# Point mutations in a nanobody against a Jeotgalibaca general stress protein 17M-like domain

The target is a general stress protein 17M-like domain-containing protein from Jeotgalibaca, possibly a single domain of it: MKLELIHRSTSIADVMAVVDRLRENGVNKDAIYVITNQATKETIHRNYDLRRQDGSVFSSHRLLANINCILHLQEYESYFNKQPLFDTENNPLTDYQQAIGYGSMVVLVATTH

The starting binder is a nanobody (VHH) of 119 residues: QVQLAETGGGLVQPGGARTLSCAASESIFSFIIMGWYRQAPGKPRELVAEIFDDGNIIYGDSLKGRFTISRDNAANTVNLQMNNLAPEDTALYYCNAERYRNLLLERYWGQGTQVTVSS

The site on the target combines a strand running from E4 to S9, the helix residues Q98, A99 and Y102, and loop residues including T10, D95, Y96 and S104. In the starting design, the binder's CDR3 lies against the strand and Y96, its CDR2 reaches toward T10, and its framework meets the helix. Binder E50 and E98 both form salt bridges with target R8.

All structures and binding outcomes here are computed predictions, not assay results. Residues are numbered sequentially along each chain, without an antibody numbering scheme. Each variant adds one mutation to the parent, meaning the best design up to that point.

## 1. I32V

Consider I32V, which is predicted to worsen binding. Binder I32, in CDR1, has no consistent contact with the target, yet removing one methyl group leaves the complex without a reliable pose. The contacts do not explain this result. The starting design remains the parent.

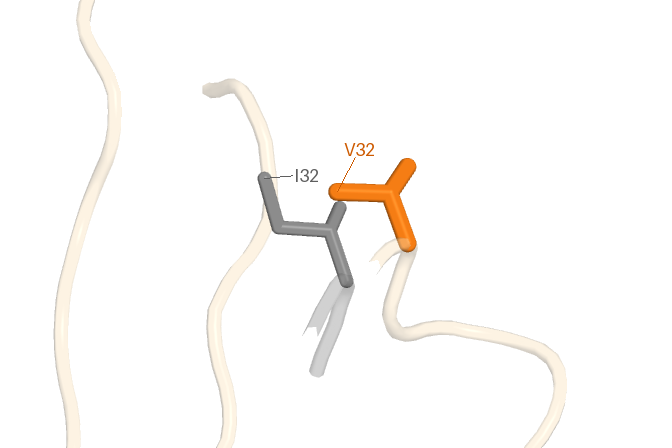
I32V, with no target residue near enough to draw; in the close-ups, the old side chain is gray, the new one orange and target residues blue. Only one of the repeated predictions is pictured each time, with dashes for its possible hydrogen bonds; the discussion ignores those that don't recur across predictions.

## 2. R107H

Relative to the parent, R107H is predicted to bind worse. Binder R107, in CDR3, rests against target Y96, and with histidine there the binder cannot be placed with confidence. Arginine's long chain and flat, charged tip suit an aromatic neighbor, and the shorter, mostly neutral histidine may not reproduce that fit. R107 stays.

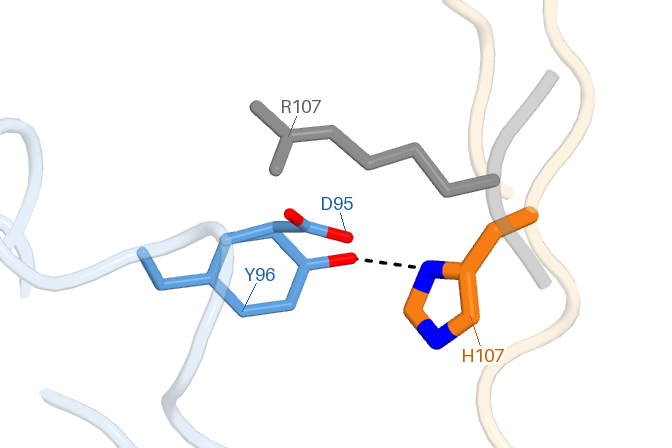
R107H beside target D95 and Y96.

## 3. L105W

For the binder carrying L105W, the modelled association is disfavored relative to the parent. Binder L105, in CDR3, lies against L5 and R8 on the target strand, whereas the tryptophan variant has no dependable pose. A rigid double ring may be too large for the space that leucine fills. The mutation is dropped.

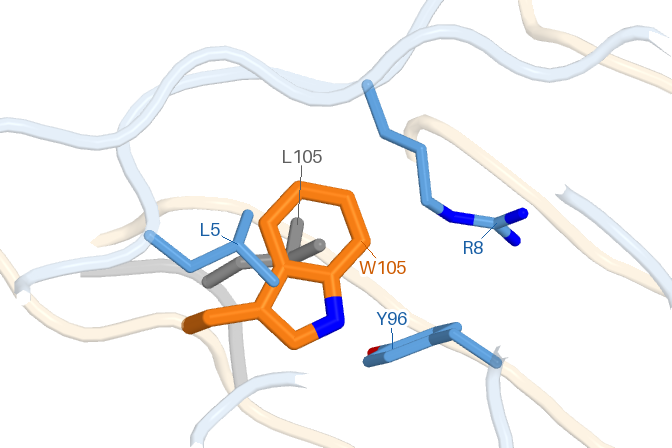
L105W laid onto the parent's pose, with target L5, R8 and Y96.

## 4. Y100F

Variant Y100F comes out as a likely looser binder than the parent in the prediction. Binder Y100, in CDR3, touches target I6 and H7 and hydrogen-bonds to H7. Phenylalanine keeps the ring but lacks the hydroxyl, and the pose becomes uncertain. This suggests that the position needs a side chain able to hydrogen-bond with the target. The parent is unchanged.

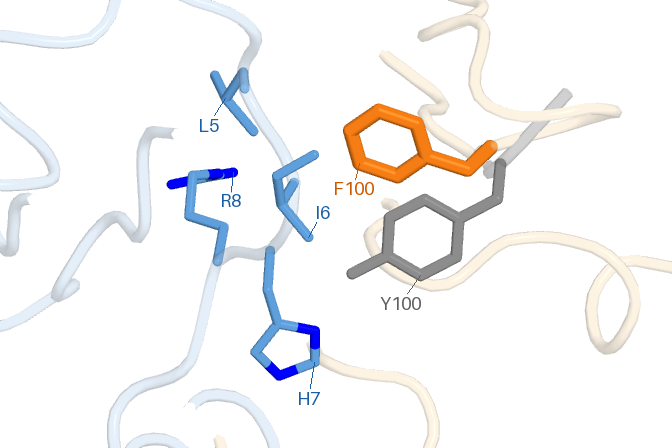
Y100F laid onto the parent's pose, with target L5, I6, H7 and R8.

## 5. I33V

The computed verdict on I33V is beneficial. Binder I33, in CDR1, sits against target R8, which the shorter valine only grazes. Elsewhere, binder F52 gains contact with R8, and framework R45 gains a hydrogen bond to target Q98 involving the backbone.

A small trim that keeps the side chain hydrophobic and branched may let the surrounding residues settle more closely onto the target. The I33V variant becomes the parent.

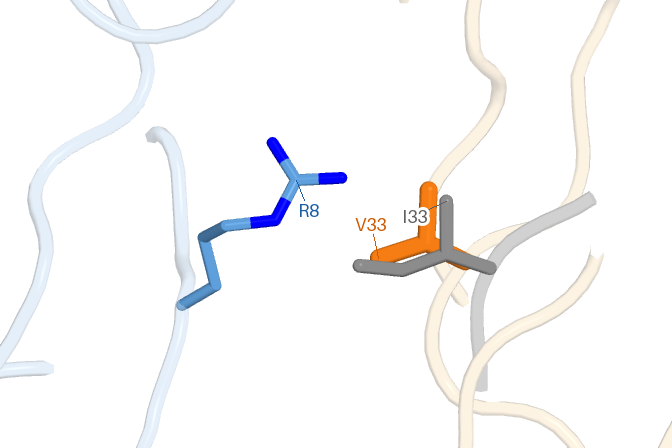
I33V next to target R8.

## 6. F52M

Owing to F52M, the complex is predicted to weaken greatly. Binder F52, in CDR2, covers target R8, S9 and T10, where the strand runs into a loop. With methionine, no clear binding mode emerges. Methionine is also hydrophobic, but its flexible chain probably cannot replace a flat ring spanning this stretch. F52 stays.

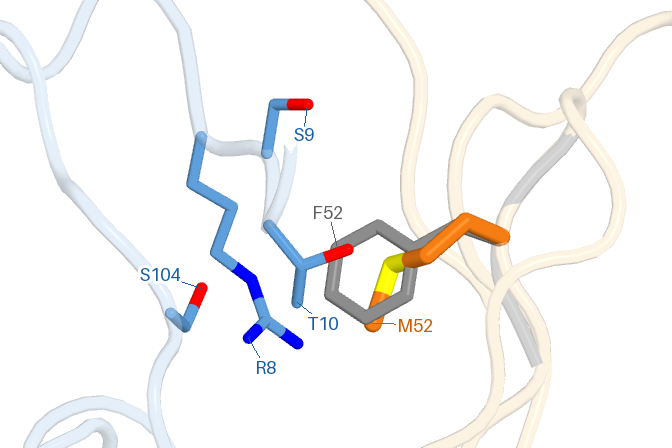
F52M with target R8, S9, T10 and S104.

## 7. R107W

Consider R107W, which is expected to make binding far worse. In the current parent, binder R107 both lies against target Y96 and hydrogen-bonds to the backbone of D95. The tryptophan variant has no trustworthy pose. Although an indole could in principle stack on tyrosine, it is uncharged and rigid, and may be unable to serve both partners. The mutation is dropped.

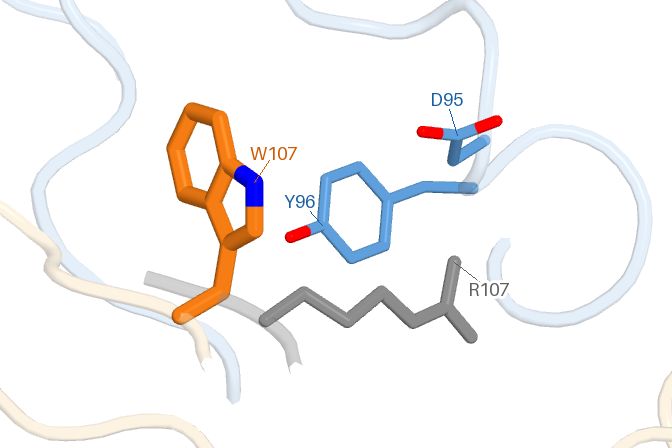
R107W beside target D95 and Y96.

## 8. R107Q

Relative to the parent, R107Q probably binds worse, according to the prediction. Glutamine only brushes target D95 and Y96, giving up arginine's backbone hydrogen bond and close contact with the ring. The binder's framework gains a salt bridge from R45 to target D95 and a contact from L47 to target Y102.

These gains may soften the loss, but they do not cancel it. Glutamine is polar and flexible, yet seems too short to stand in for arginine. R107 stays.

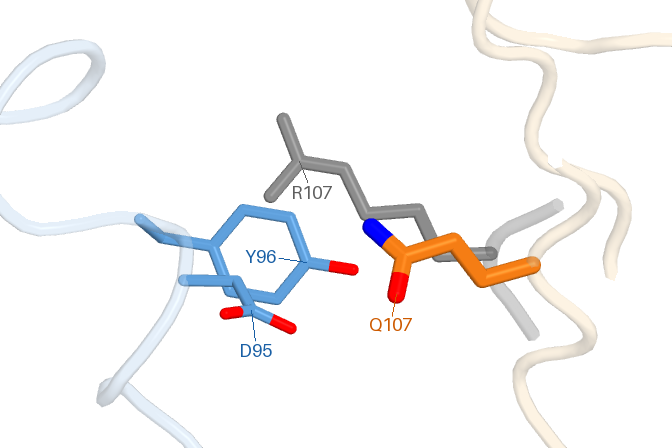
R107Q beside target D95 and Y96.

## 9. R107V

For the binder carrying R107V, the modelled association is strongly disfavored relative to the parent. The position of the binder on the target becomes uncertain. Valine's short, nonpolar side chain cannot donate a hydrogen bond to the backbone of target D95 and is unlikely to reach far across Y96. The parent is unchanged.

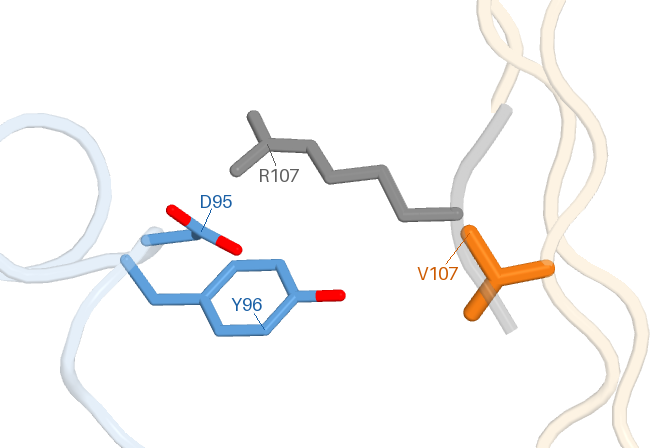
R107V beside target D95 and Y96.

## 10. R107S

Variant R107S is predicted to be a much looser binder than the parent. It yields no reliable pose to compare with arginine's contacts at target D95 and Y96. Serine can hydrogen-bond, but only close to its own backbone. Taken together, the substitutions at binder position 107 suggest that reach and a hydrogen-bonding tip are needed in combination, perhaps with positive charge. R107 stays.

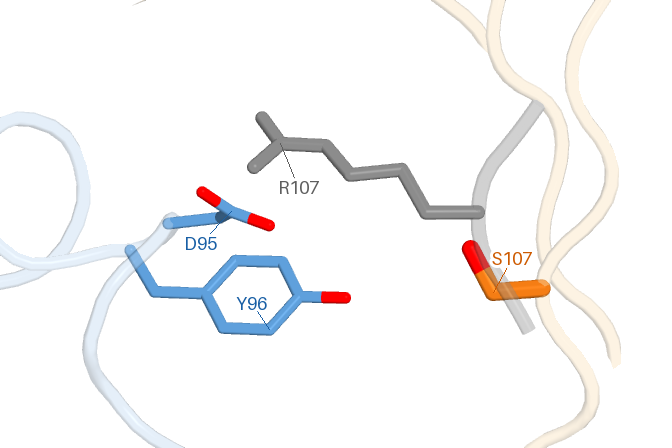
R107S beside target D95 and Y96.

## 11. F52I

The computed verdict on F52I is strongly detrimental. The parent's phenylalanine lies across target R8, S9 and T10, while the isoleucine variant does not settle into a convincing pose. Branched isoleucine fares as poorly as flexible methionine, so the ring's shape and area probably matter beyond hydrophobicity alone. The mutation is dropped.

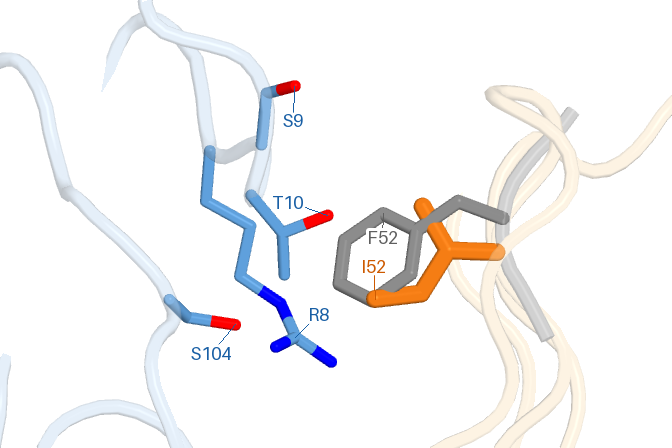
F52I with target R8, S9, T10 and S104.

## 12. I58W

Owing to I58W, the modelled complex weakens sharply. Binder I58, in CDR2, nestles among target T10, Y102 and S104, linking the loop after the strand to the end of the helix. With tryptophan, the binder cannot be confidently placed. The likely cause is crowding in a space suited to a compact hydrophobic group. I58 stays.

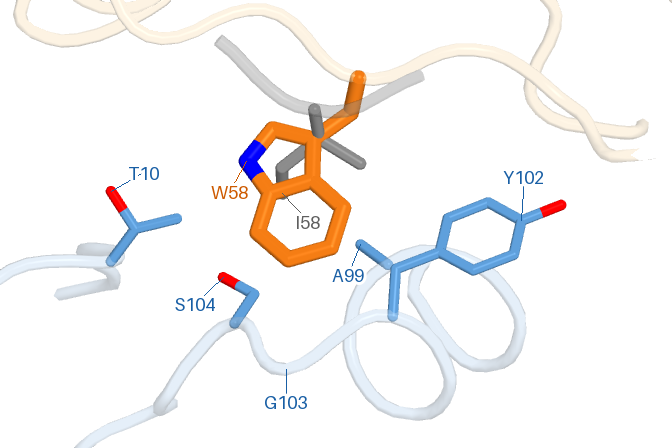
I58W with target T10, A99, Y102, G103 and S104.

## 13. L103Y

Consider L103Y, which is predicted to improve binding. Binder L103, in CDR3, makes only glancing contact with target L5 and I6, whereas tyrosine lies firmly against I6. Nearby, binder L105 gains contact with target H7, and binder Y100 loses its contact with I6.

The longer aromatic side chain appears to take over the covering of I6, a hydrophobic surface that leucine hardly reaches from here. L103Y joins I33V in the new parent.

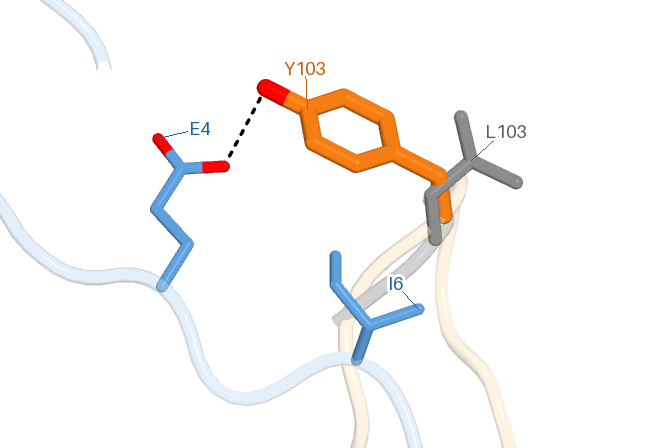
L103Y with target E4 and I6.

## 14. V33S

Relative to the parent, V33S is predicted to bind far worse. In this parent, binder V33 does sit against target R8, and serine keeps only a marginal contact. Binder Y100 regains its contact with target I6, without rescuing the variant.

Serine is both smaller and more polar than valine, and may leave a poorly filled gap beside R8. The benefit of trimming isoleucine to valine does not extend this far. V33 stays.

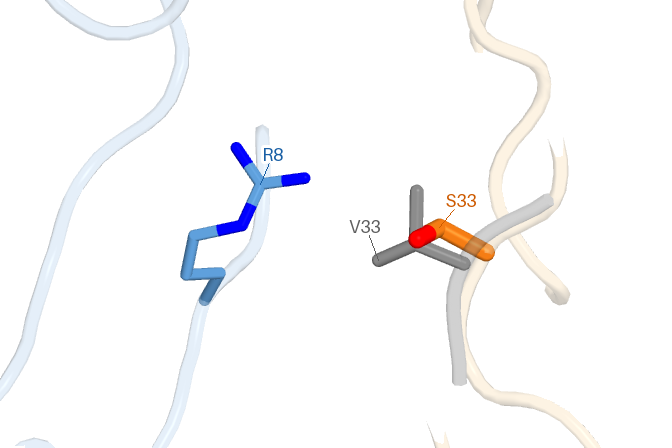
V33S next to target R8.

## 15. I32V

For the binder carrying I32V, now on top of I33V and L103Y, the modelled association is disfavored relative to the parent. Binder I32 touches target H7 in this background, but valine makes no consistent target contact. Binder L105 also loses H7, while binder Y100 regains target I6. The missing methyl group may loosen the packing around H7. The parent is unchanged.

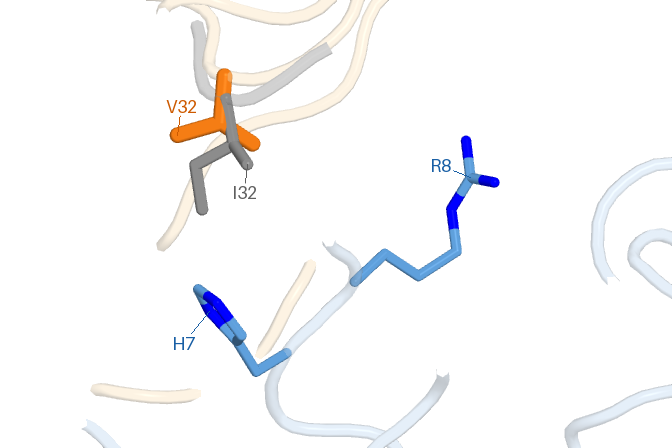
I32V with target H7 and R8.

## 16. V33Y

Variant V33Y is expected to be a much looser binder than the parent. Valine fits against target R8, while tyrosine leaves the complex without a well-defined pose. A large ring could crowd R8 and the binder residues around it. With isoleucine, serine and tyrosine each doing worse than valine, binder position 33 seems to favor a small hydrophobic side chain. V33 stays.

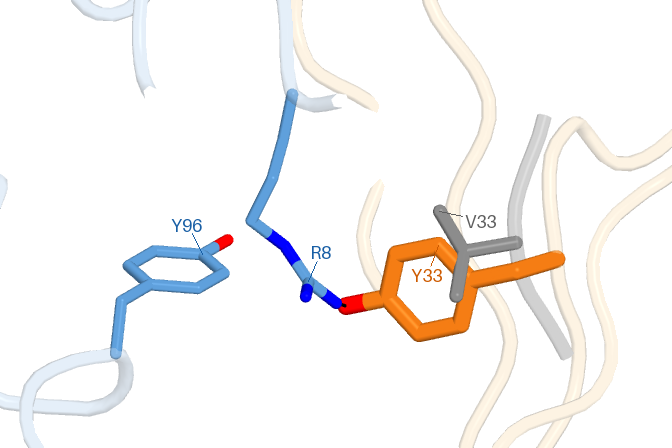
V33Y with target R8 and Y96.

## 17. Y100H

The computed verdict on Y100H is beneficial. In the parent, binder Y100 hydrogen-bonds to target H7. Histidine keeps a hydrogen bond to H7, sits closely against that residue, and adds a hydrogen bond to the backbone of target I6.

The smaller ring, with its polar nitrogens, appears better matched to the strand. This agrees with Y100F, where a ring without a polar group is disfavored. Y100H joins I33V and L103Y in the new parent.

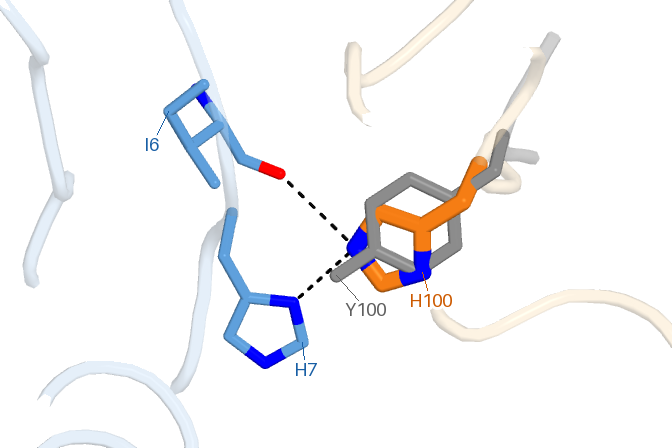
Y100H with target I6 and H7.

## 18. I32V

With I32V added to the parent that carries H100, the complex is predicted to hold about as well as before. Both isoleucine and valine at binder position 32 touch target H7. The same mutation is unfavorable in the earlier backgrounds, so its cost depends on its surroundings; H100 may steady this region enough to tolerate the shorter side chain. With no gain, I32 stays.

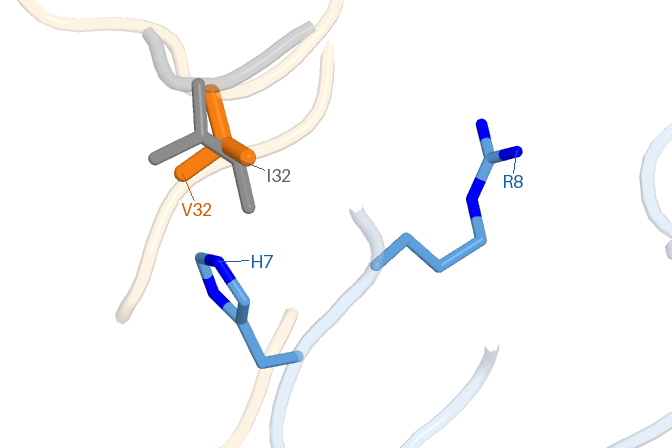
I32V with target H7 and R8.

## 19. E98D

Consider E98D, which is predicted to leave binding about the same. Binder E98, in CDR3, forms a salt bridge with target R8 and both touches and hydrogen-bonds to target Y96. The shorter aspartate keeps only the salt bridge. Binder I58 also shifts, gaining target A99 and losing T10 and S104.

The charge pairing with R8 may be the main contribution of this position, although no uncharged residue is tested here. E98 stays.

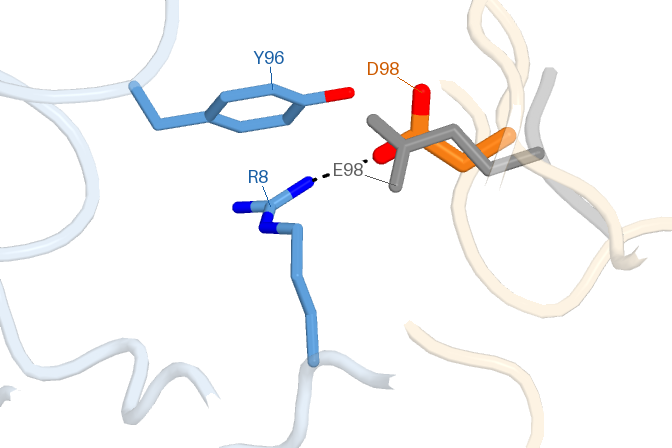
E98D with target R8 and Y96.

## The final design

The best design overall carries I33V, L103Y and Y100H. It is predicted to bind far better than the starting nanobody, and its interface is modelled with confidence.

Its sequence is: QVQLAETGGGLVQPGGARTLSCAASESIFSFIVMGWYRQAPGKPRELVAEIFDDGNIIYGDSLKGRFTISRDNAANTVNLQMNNLAPEDTALYYCNAERHRNYLLERYWGQGTQVTVSS

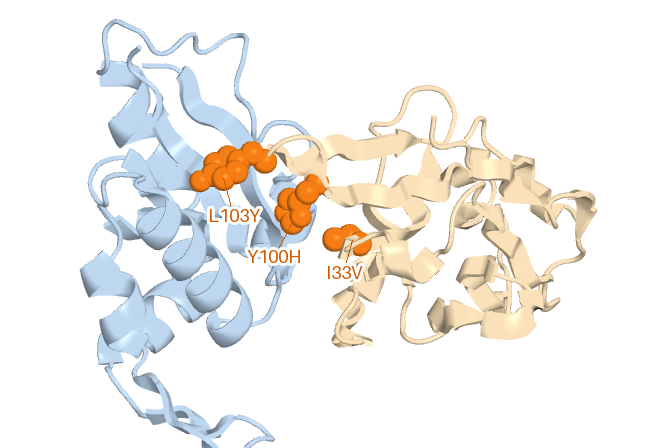
The whole final complex, with the target pale blue, the binder pale orange and the side chains changed by I33V, Y100H and L103Y as orange spheres.

## What this target wants from a binder

The predictions favor a binder organized around target R8. Acidic side chains at binder positions 50 and 98 pair with its charge, and either glutamate or aspartate serves at 98. Binder F52 and L105 lie against R8, with a small hydrophobic valine preferred nearby at 33.

Along the target strand, the models favor histidine at binder position 100 for hydrogen bonds to H7 and the I6 backbone, and tyrosine at 103 to cover I6. Binder L105 makes a backbone-to-backbone hydrogen bond with target L5, and L104 touches target E4. Isoleucine is the safer choice at binder position 32, beside target H7, since valine matches it only once H100 is present.

At target D95 and Y96, arginine at binder position 107 is favored over every replacement tried, even though it lies close to the like charge of target R8. Binder I58 fits among target T10, Y102 and S104. Binder N56 hydrogen-bonds to target T10, and framework residues R45, L47 and D61 engage the target helix, though these positions, like E50 and L104, are not varied.

The predictions argue against large rings at binder positions 33, 58 and 105, serine at 33, nonaromatic replacements for F52, a ring without a polar group at 100, and giving up R107. They favor modest adjustments of fit along the target strand that preserve the salt bridges to R8.